# Design review: a minibinder against a Rhodobacterales N-acetyltransferase

The target is an N-acetyltransferase from Rhodobacterales.

Target sequence: MVQIEMNVVFEGDIRPPGPEDLAVVADMVGQLAAYHGDTASVTVQELARDILGPDPWVQVLLAEHRGVPVGYAALTPMAQMQFGRRGLDMHHLYVAEGHRGKGVGKALIAASRHVARARGCHYLSVGTHPENRQAQRIYDAMGFERSDPPGPRFRIPLGAEA

Starting binder: SEEIIQKHKARIRRLMPAYRKLSDKQIRDLIEILKKFRKQSTDKNYRQFLKITILLLQSYLKTGSMDNLDKFS

All structures and shifts in binding described here are computed predictions, and none is confirmed by measurement.

## 1. H8N/Y19H

For binding to the target, H8N/Y19H is predicted to be strongly detrimental. In the starting binder's helix 1, H8 rests against target E20, while Y19 hydrogen-bonds to the E20 backbone and touches target A23. Histidine may be too short to keep that bond, but the variant cannot be placed reliably, so the cause is uncertain. The starting binder remains the current lead.

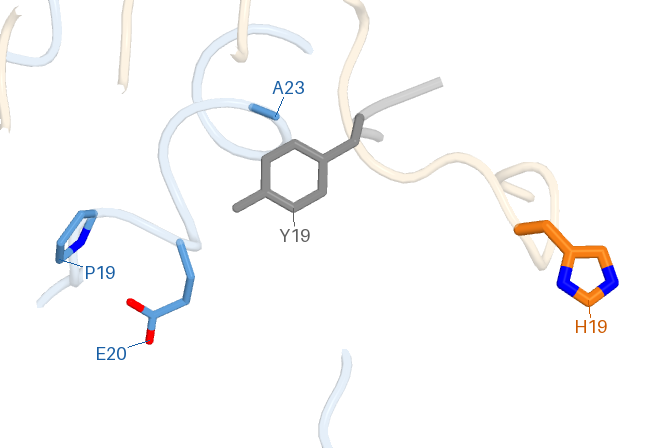
Y19H on the earlier pose, with the old side chain gray, the new one orange and target P19, E20 and A23 blue. The close-ups each come from a single predicted structure, whose polar contacts are dashed; the discussion ignores those that don't recur across predictions.

## 2. L22V/S23P/K39R

Applied to the current lead, L22V/S23P/K39R is predicted to favor binding. In the binder's first loop, V22 keeps leucine's contacts with target A23 and V44. Positions 23 and 39 make no lasting contact before or after. Binder Q26 now meets target T43 and hydrogen-bonds to the V44 backbone, and Y19 adds a bond to the target P19 backbone. Valine and proline may stiffen the loop and help position Q26, though neither is tested alone. All three changes carry forward.

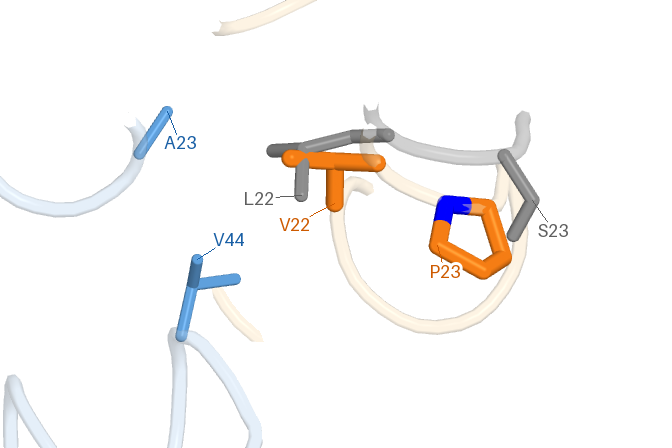
L22V and S23P with target A23 and V44.

## 3. K21F/S59D

The K21F/S59D change greatly helps predicted binding. In helix 1, K21 gives up a salt bridge to target D27, which F21 only grazes. Position 59, in helix 3, stays off the interface. Binder I33 gains contact with target L22 and A48, and L34 with target E20, while H8, I12 and L15 each lose some packing. Helix 2 may be better seated, but the contacts at the changed positions do not explain the gain. This design becomes the current lead.

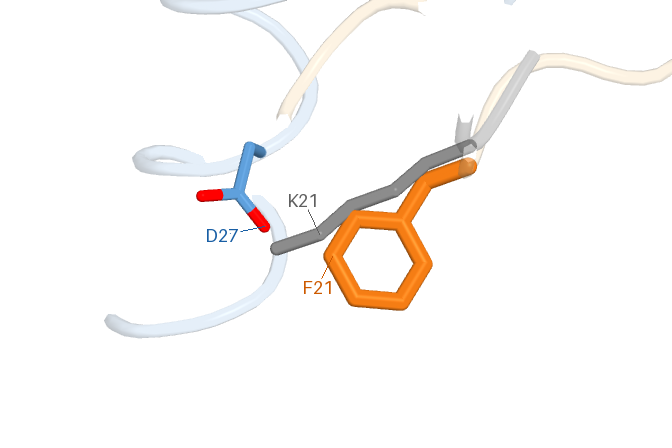
K21F with target D27.

## 4. R14K/F49L

R14K/F49L sharply impairs modelled binding to the target. K14, in helix 1, still touches target G67. In helix 3, however, F49 lies against target E20, and L49 loses that contact. Binder A18 and Y19 also leave target A23. The missing ring is a plausible cause, although the lysine may contribute.

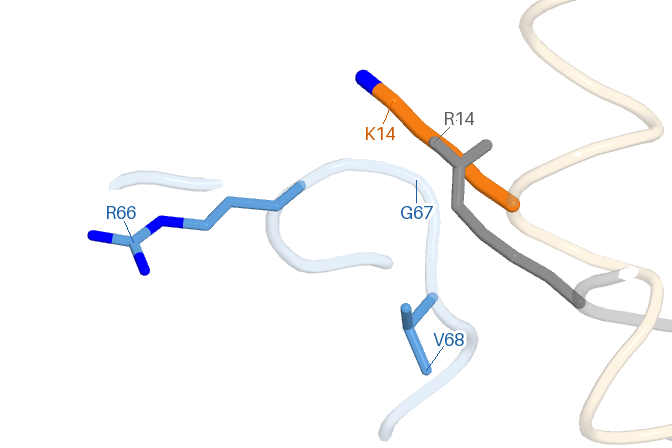
R14K with target R66, G67 and V68.

## 5. D24K/Q26E/S73N

The D24K/Q26E/S73N variant is one to drop, with far worse predicted binding. Binder positions 24 and 73 have no stable contact either way. Early in helix 2, E26 loses glutamine's hydrogen bond to the target V44 backbone and sits against T43 and Q45 as the binder shifts. Glutamine's amide can donate a hydrogen bond and charged glutamate cannot, which may explain the loss.

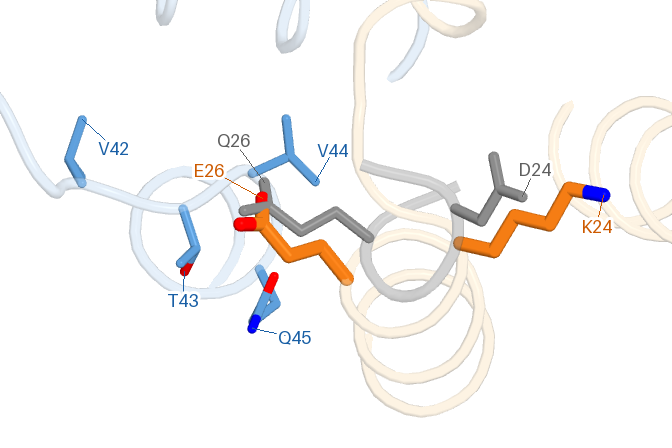
Q26E and D24K with target V42, T43, V44 and Q45.

## 6. L30V/Y46K/L50R

For binding to the target, L30V/Y46K/L50R is computed to be highly detrimental. In helix 3, Y46 both packs against and hydrogen-bonds to target E20. K46 does neither, despite its complementary charge. Binder V30 contacts target V44 and R50 reaches target P19, but Q26 loses its bond to the target backbone. The new packing apparently cannot make up for these losses.

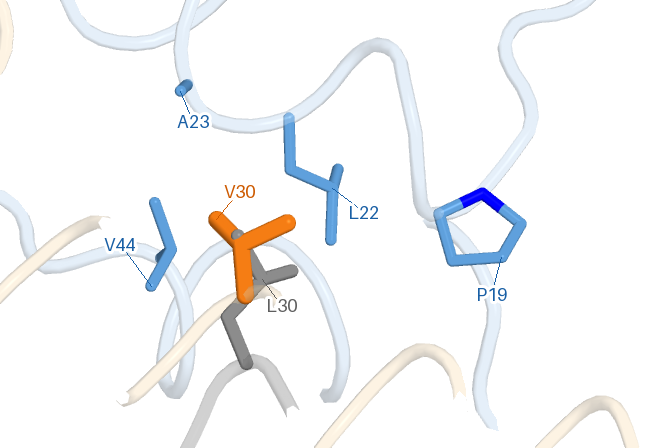
L30V with target P19, L22, A23 and V44.

## 7. F21Y/D29S/Y46K

Applied to the current lead, F21Y/D29S/Y46K is expected to disfavor binding. Binder Y21 makes no lasting contact, while S29, in helix 2, settles against target Q45. K46 again fails to engage target E20. The binder moves, and I33 leaves target L22 and A48. The change shared with design 6 suggests that lysine is a poor substitute for Y46.

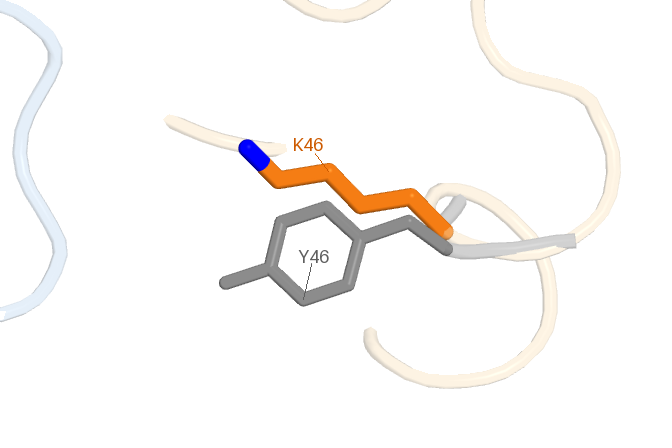
Y46K, with the old binder laid onto the new pose and no target residue near enough to draw.

## 8. L30Y/F37L

The L30Y/F37L change badly hurts predicted binding. Both positions lie in helix 2, where L30 lightly brushes target P19, L22 and V44, and F37 covers target P19 and L52. Tyrosine may crowd the first site while leucine underfills the second, but there is no reliable pose to check this against.

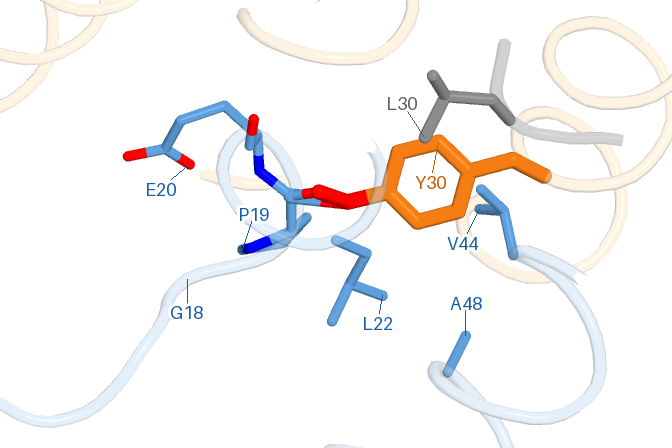
L30Y with target G18, P19, E20, L22, V44 and A48.

## 9. R14T/L50Y

R14T/L50Y impairs computed binding to the target. The short T14 only skims target G67 and V68, where arginine rests on G67. Y50, in helix 3, trades leucine's faint contact with target E20 for packing against P19 and a hydrogen bond to the G53 backbone. The binder shifts, however, and Y19 loses its bond to the target E20 backbone, so the new contacts may come at the expense of better ones.

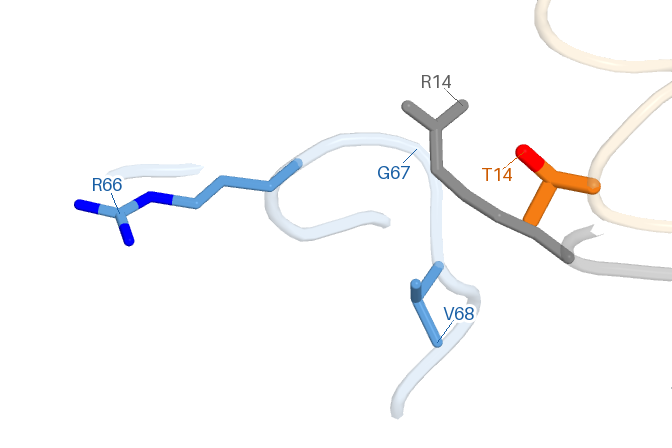
R14T with target R66, G67 and V68.

## 10. R11N/Q26Y

The R11N/Q26Y variant is predicted to bind far worse and is set aside. R11, in helix 1, forms a salt bridge with target E20 despite lying near the positive target R15. Asparagine would remove that repulsion but also the bridge, and tyrosine seems unlikely to reproduce the backbone bond made by binder Q26. The variant's placement is too uncertain to confirm either idea.

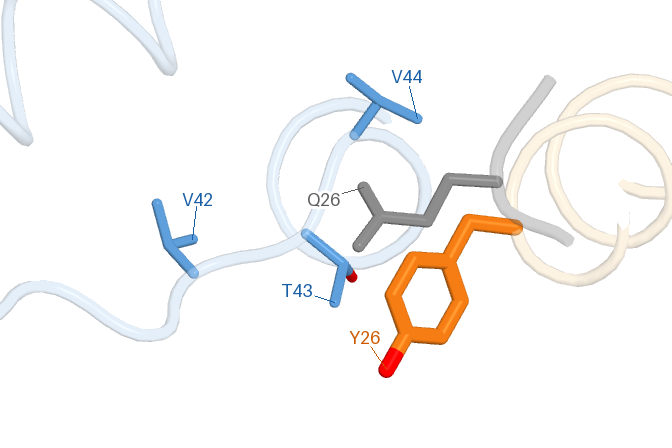
Q26Y with target V42, T43 and V44.

## 11. Q26E/L56F/S73N

For predicted binding, Q26E/L56F/S73N is very detrimental. Binder positions 56 and 73 stay clear of the target. As in design 5, E26 exchanges target V44 for Q45 and loses the backbone bond. The pose moves and I33 comes away from target L22 and A48, so the effect seems to extend along helix 2.

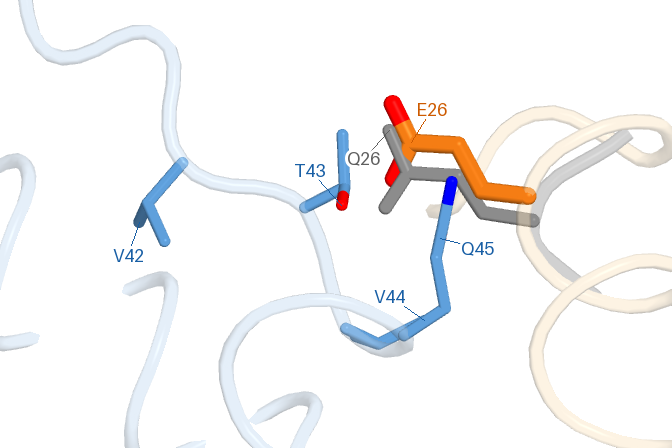
Q26E with target V42, T43, V44 and Q45.

## 12. L15K/L30K/F37V

Applied to the current lead, L15K/L30K/F37V strongly disfavors modelled binding. L15, in helix 1, lies against target E20, while L30 and F37 face the hydrophobic surface around target P19. No dependable pose emerges. Partly burying two lysines is probably costly, and valine has much less reach than phenylalanine.

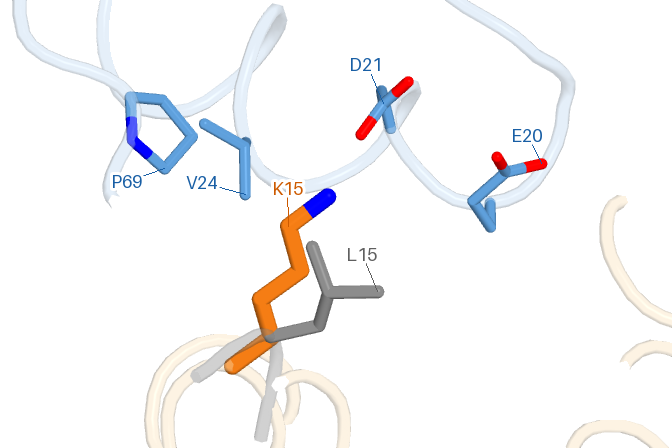
L15K on the earlier pose, with target E20, D21, V24 and P69.

## 13. Y46N/F49K

The Y46N/F49K change is predicted to hurt binding severely. Both helix 3 rings contact target E20 in the current lead, and neither replacement holds on to the target. As in design 4, binder A18 and Y19 lose target A23. With nothing else changed, this is the clearest evidence that at least one of the two aromatics matters.

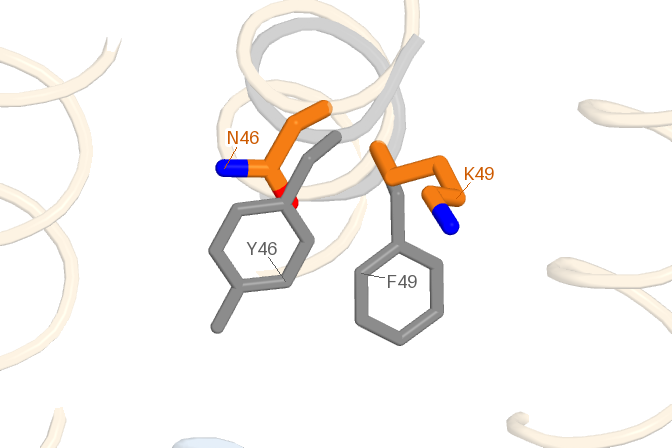
Y46N and F49K, with the old binder laid onto the new pose and no target residue near enough to draw.

## 14. Q6R/Q26E/L56F

Q6R/Q26E/L56F greatly impairs expected binding to the target. Binder positions 6 and 56 make no stable contact. E26 once more loses the bond to target V44, the binder shifts, and I33 and L34 give up packing. The loss recurs without S73N, which strengthens the case against Q26E.

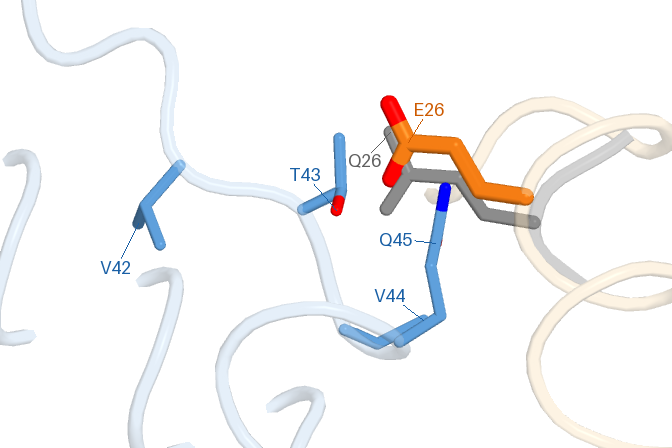
Q26E beside target V42, T43, V44 and Q45.

## 15. A18F/Q26E/Q40K

The A18F/Q26E/Q40K variant is dropped for worse predicted binding. In helix 1, F18 keeps alanine's contacts with target A23 and V24, while K40 stays off the interface. E26 again lacks the backbone bond, and the pose moves. The penalty is smaller than in the other Q26E designs, so the larger F18 may compensate in part, but it is never tested alone.

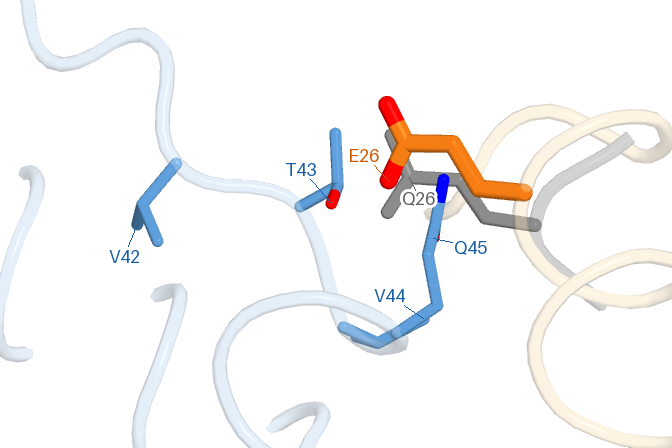
Q26E and the target segment from V42 to Q45.

## 16. I33R/L34F

For binding to the target, I33R/L34F is modelled as strongly detrimental. In helix 2, I33 fits against target L22 and A48, and L34 against target P19 and E20. Arginine would bring charge to a nonpolar patch, and phenylalanine may be too bulky beside it. Both explanations are tentative, since the variant finds no convincing pose.

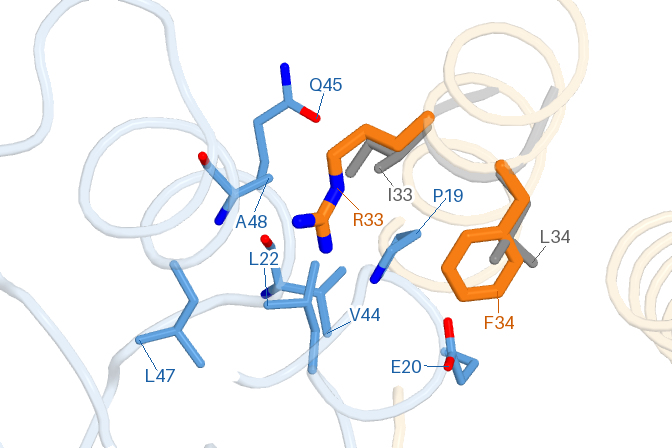
I33R and L34F on the earlier pose, with target residues including P19, E20, L22 and A48.

## 17. R11M/V22T/F49V

Applied to the current lead, R11M/V22T/F49V heavily disfavors predicted binding. Methionine cannot form the R11 salt bridge to target E20, and valine lacks the ring that F49 lays against the same residue. In the loop, T22 would put a hydroxyl near the nonpolar target A23. Any of these could contribute, and the complex is too uncertain to say more.

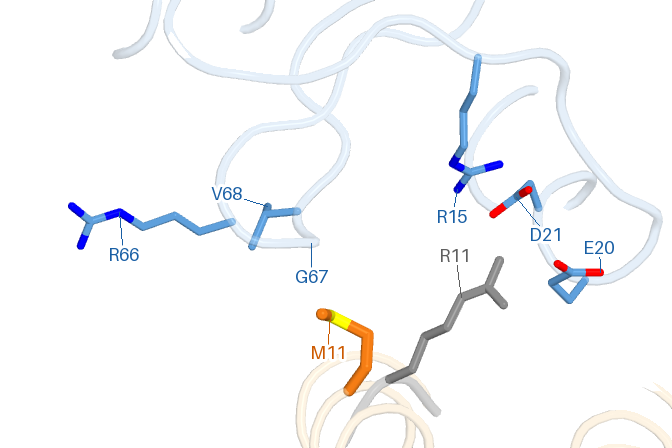
R11M on the earlier pose, with target residues including R15, E20 and D21.

## 18. R14D/L34N/Y46N

The R14D/L34N/Y46N change hurts computed binding by a wide margin. Short polar side chains replace one contact residue in each binder helix: R14 at target G67, L34 at target P19 and E20, and Y46 at target E20. Lost packing is a likely cause, though the new contacts cannot be modelled with confidence.

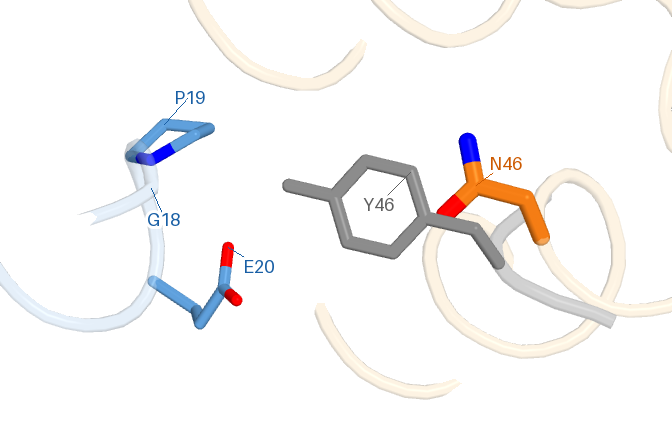
Y46N on the earlier pose, with target G18, P19 and E20.

## 19. R14T/Y19N

R14T/Y19N severely impairs predicted binding. T14 hydrogen-bonds to the target G67 backbone, and binder R11 and R20 gain salt bridges to target D21 and D27, respectively. N19, however, loses tyrosine's hold on target E20 and A23, and binder A18 and V22 also leave A23. Design 9 shares R14T and suffers less, which points toward Y19N without isolating it.

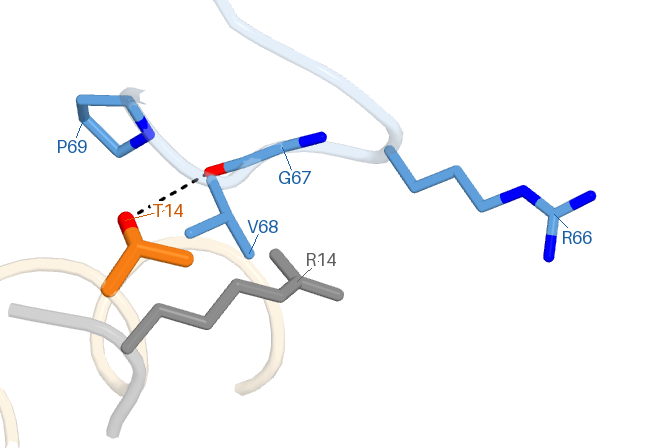
R14T with target R66, G67, V68 and P69.

## The overall lead

Design 3 ranks highest, with far better predicted binding than the start and a confidently modelled interface. It carries K21F/L22V/S23P/K39R/S59D.

Final sequence: SEEIIQKHKARIRRLMPAYRFVPDKQIRDLIEILKKFRRQSTDKNYRQFLKITILLLQDYLKTGSMDNLDKFS

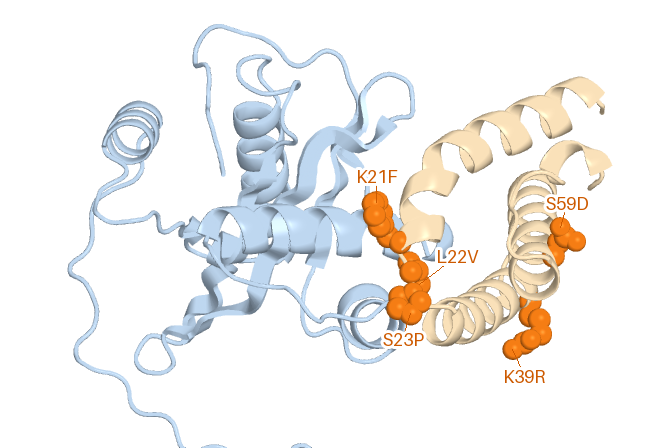
The final complex, with the target pale blue, the binder pale orange and side chains that differ from the start as orange spheres.

## What this target wants from a binder

The predictions favor surrounding target E20. Binder R11 supplies a salt bridge, Y19 and Y46 supply hydrogen bonds, and L15, L34 and F49 add packing. Aromatic side chains are preferred at 19, 46 and 49.

They also favor a hydrophobic face on helix 2, with I33 against target L22 and A48, L34 against target P19, and F37 across target P19 and L52. Binder Q26 holds the start of that helix to the target V44 backbone, while A18 and V22 cover target A23 and R14 reaches target G67. The five retained changes are best kept together, since their separate contributions are unknown.

The predictions argue against glutamate at binder position 26, charge at 15, 30 or 33, and lysine or smaller side chains in place of the interface aromatics. Every design combines changes, so these preferences are inferred, with the most repeated support for Q26 and Y46. Extra hydrogen bonds and salt bridges elsewhere do not rescue designs that disturb the central contacts.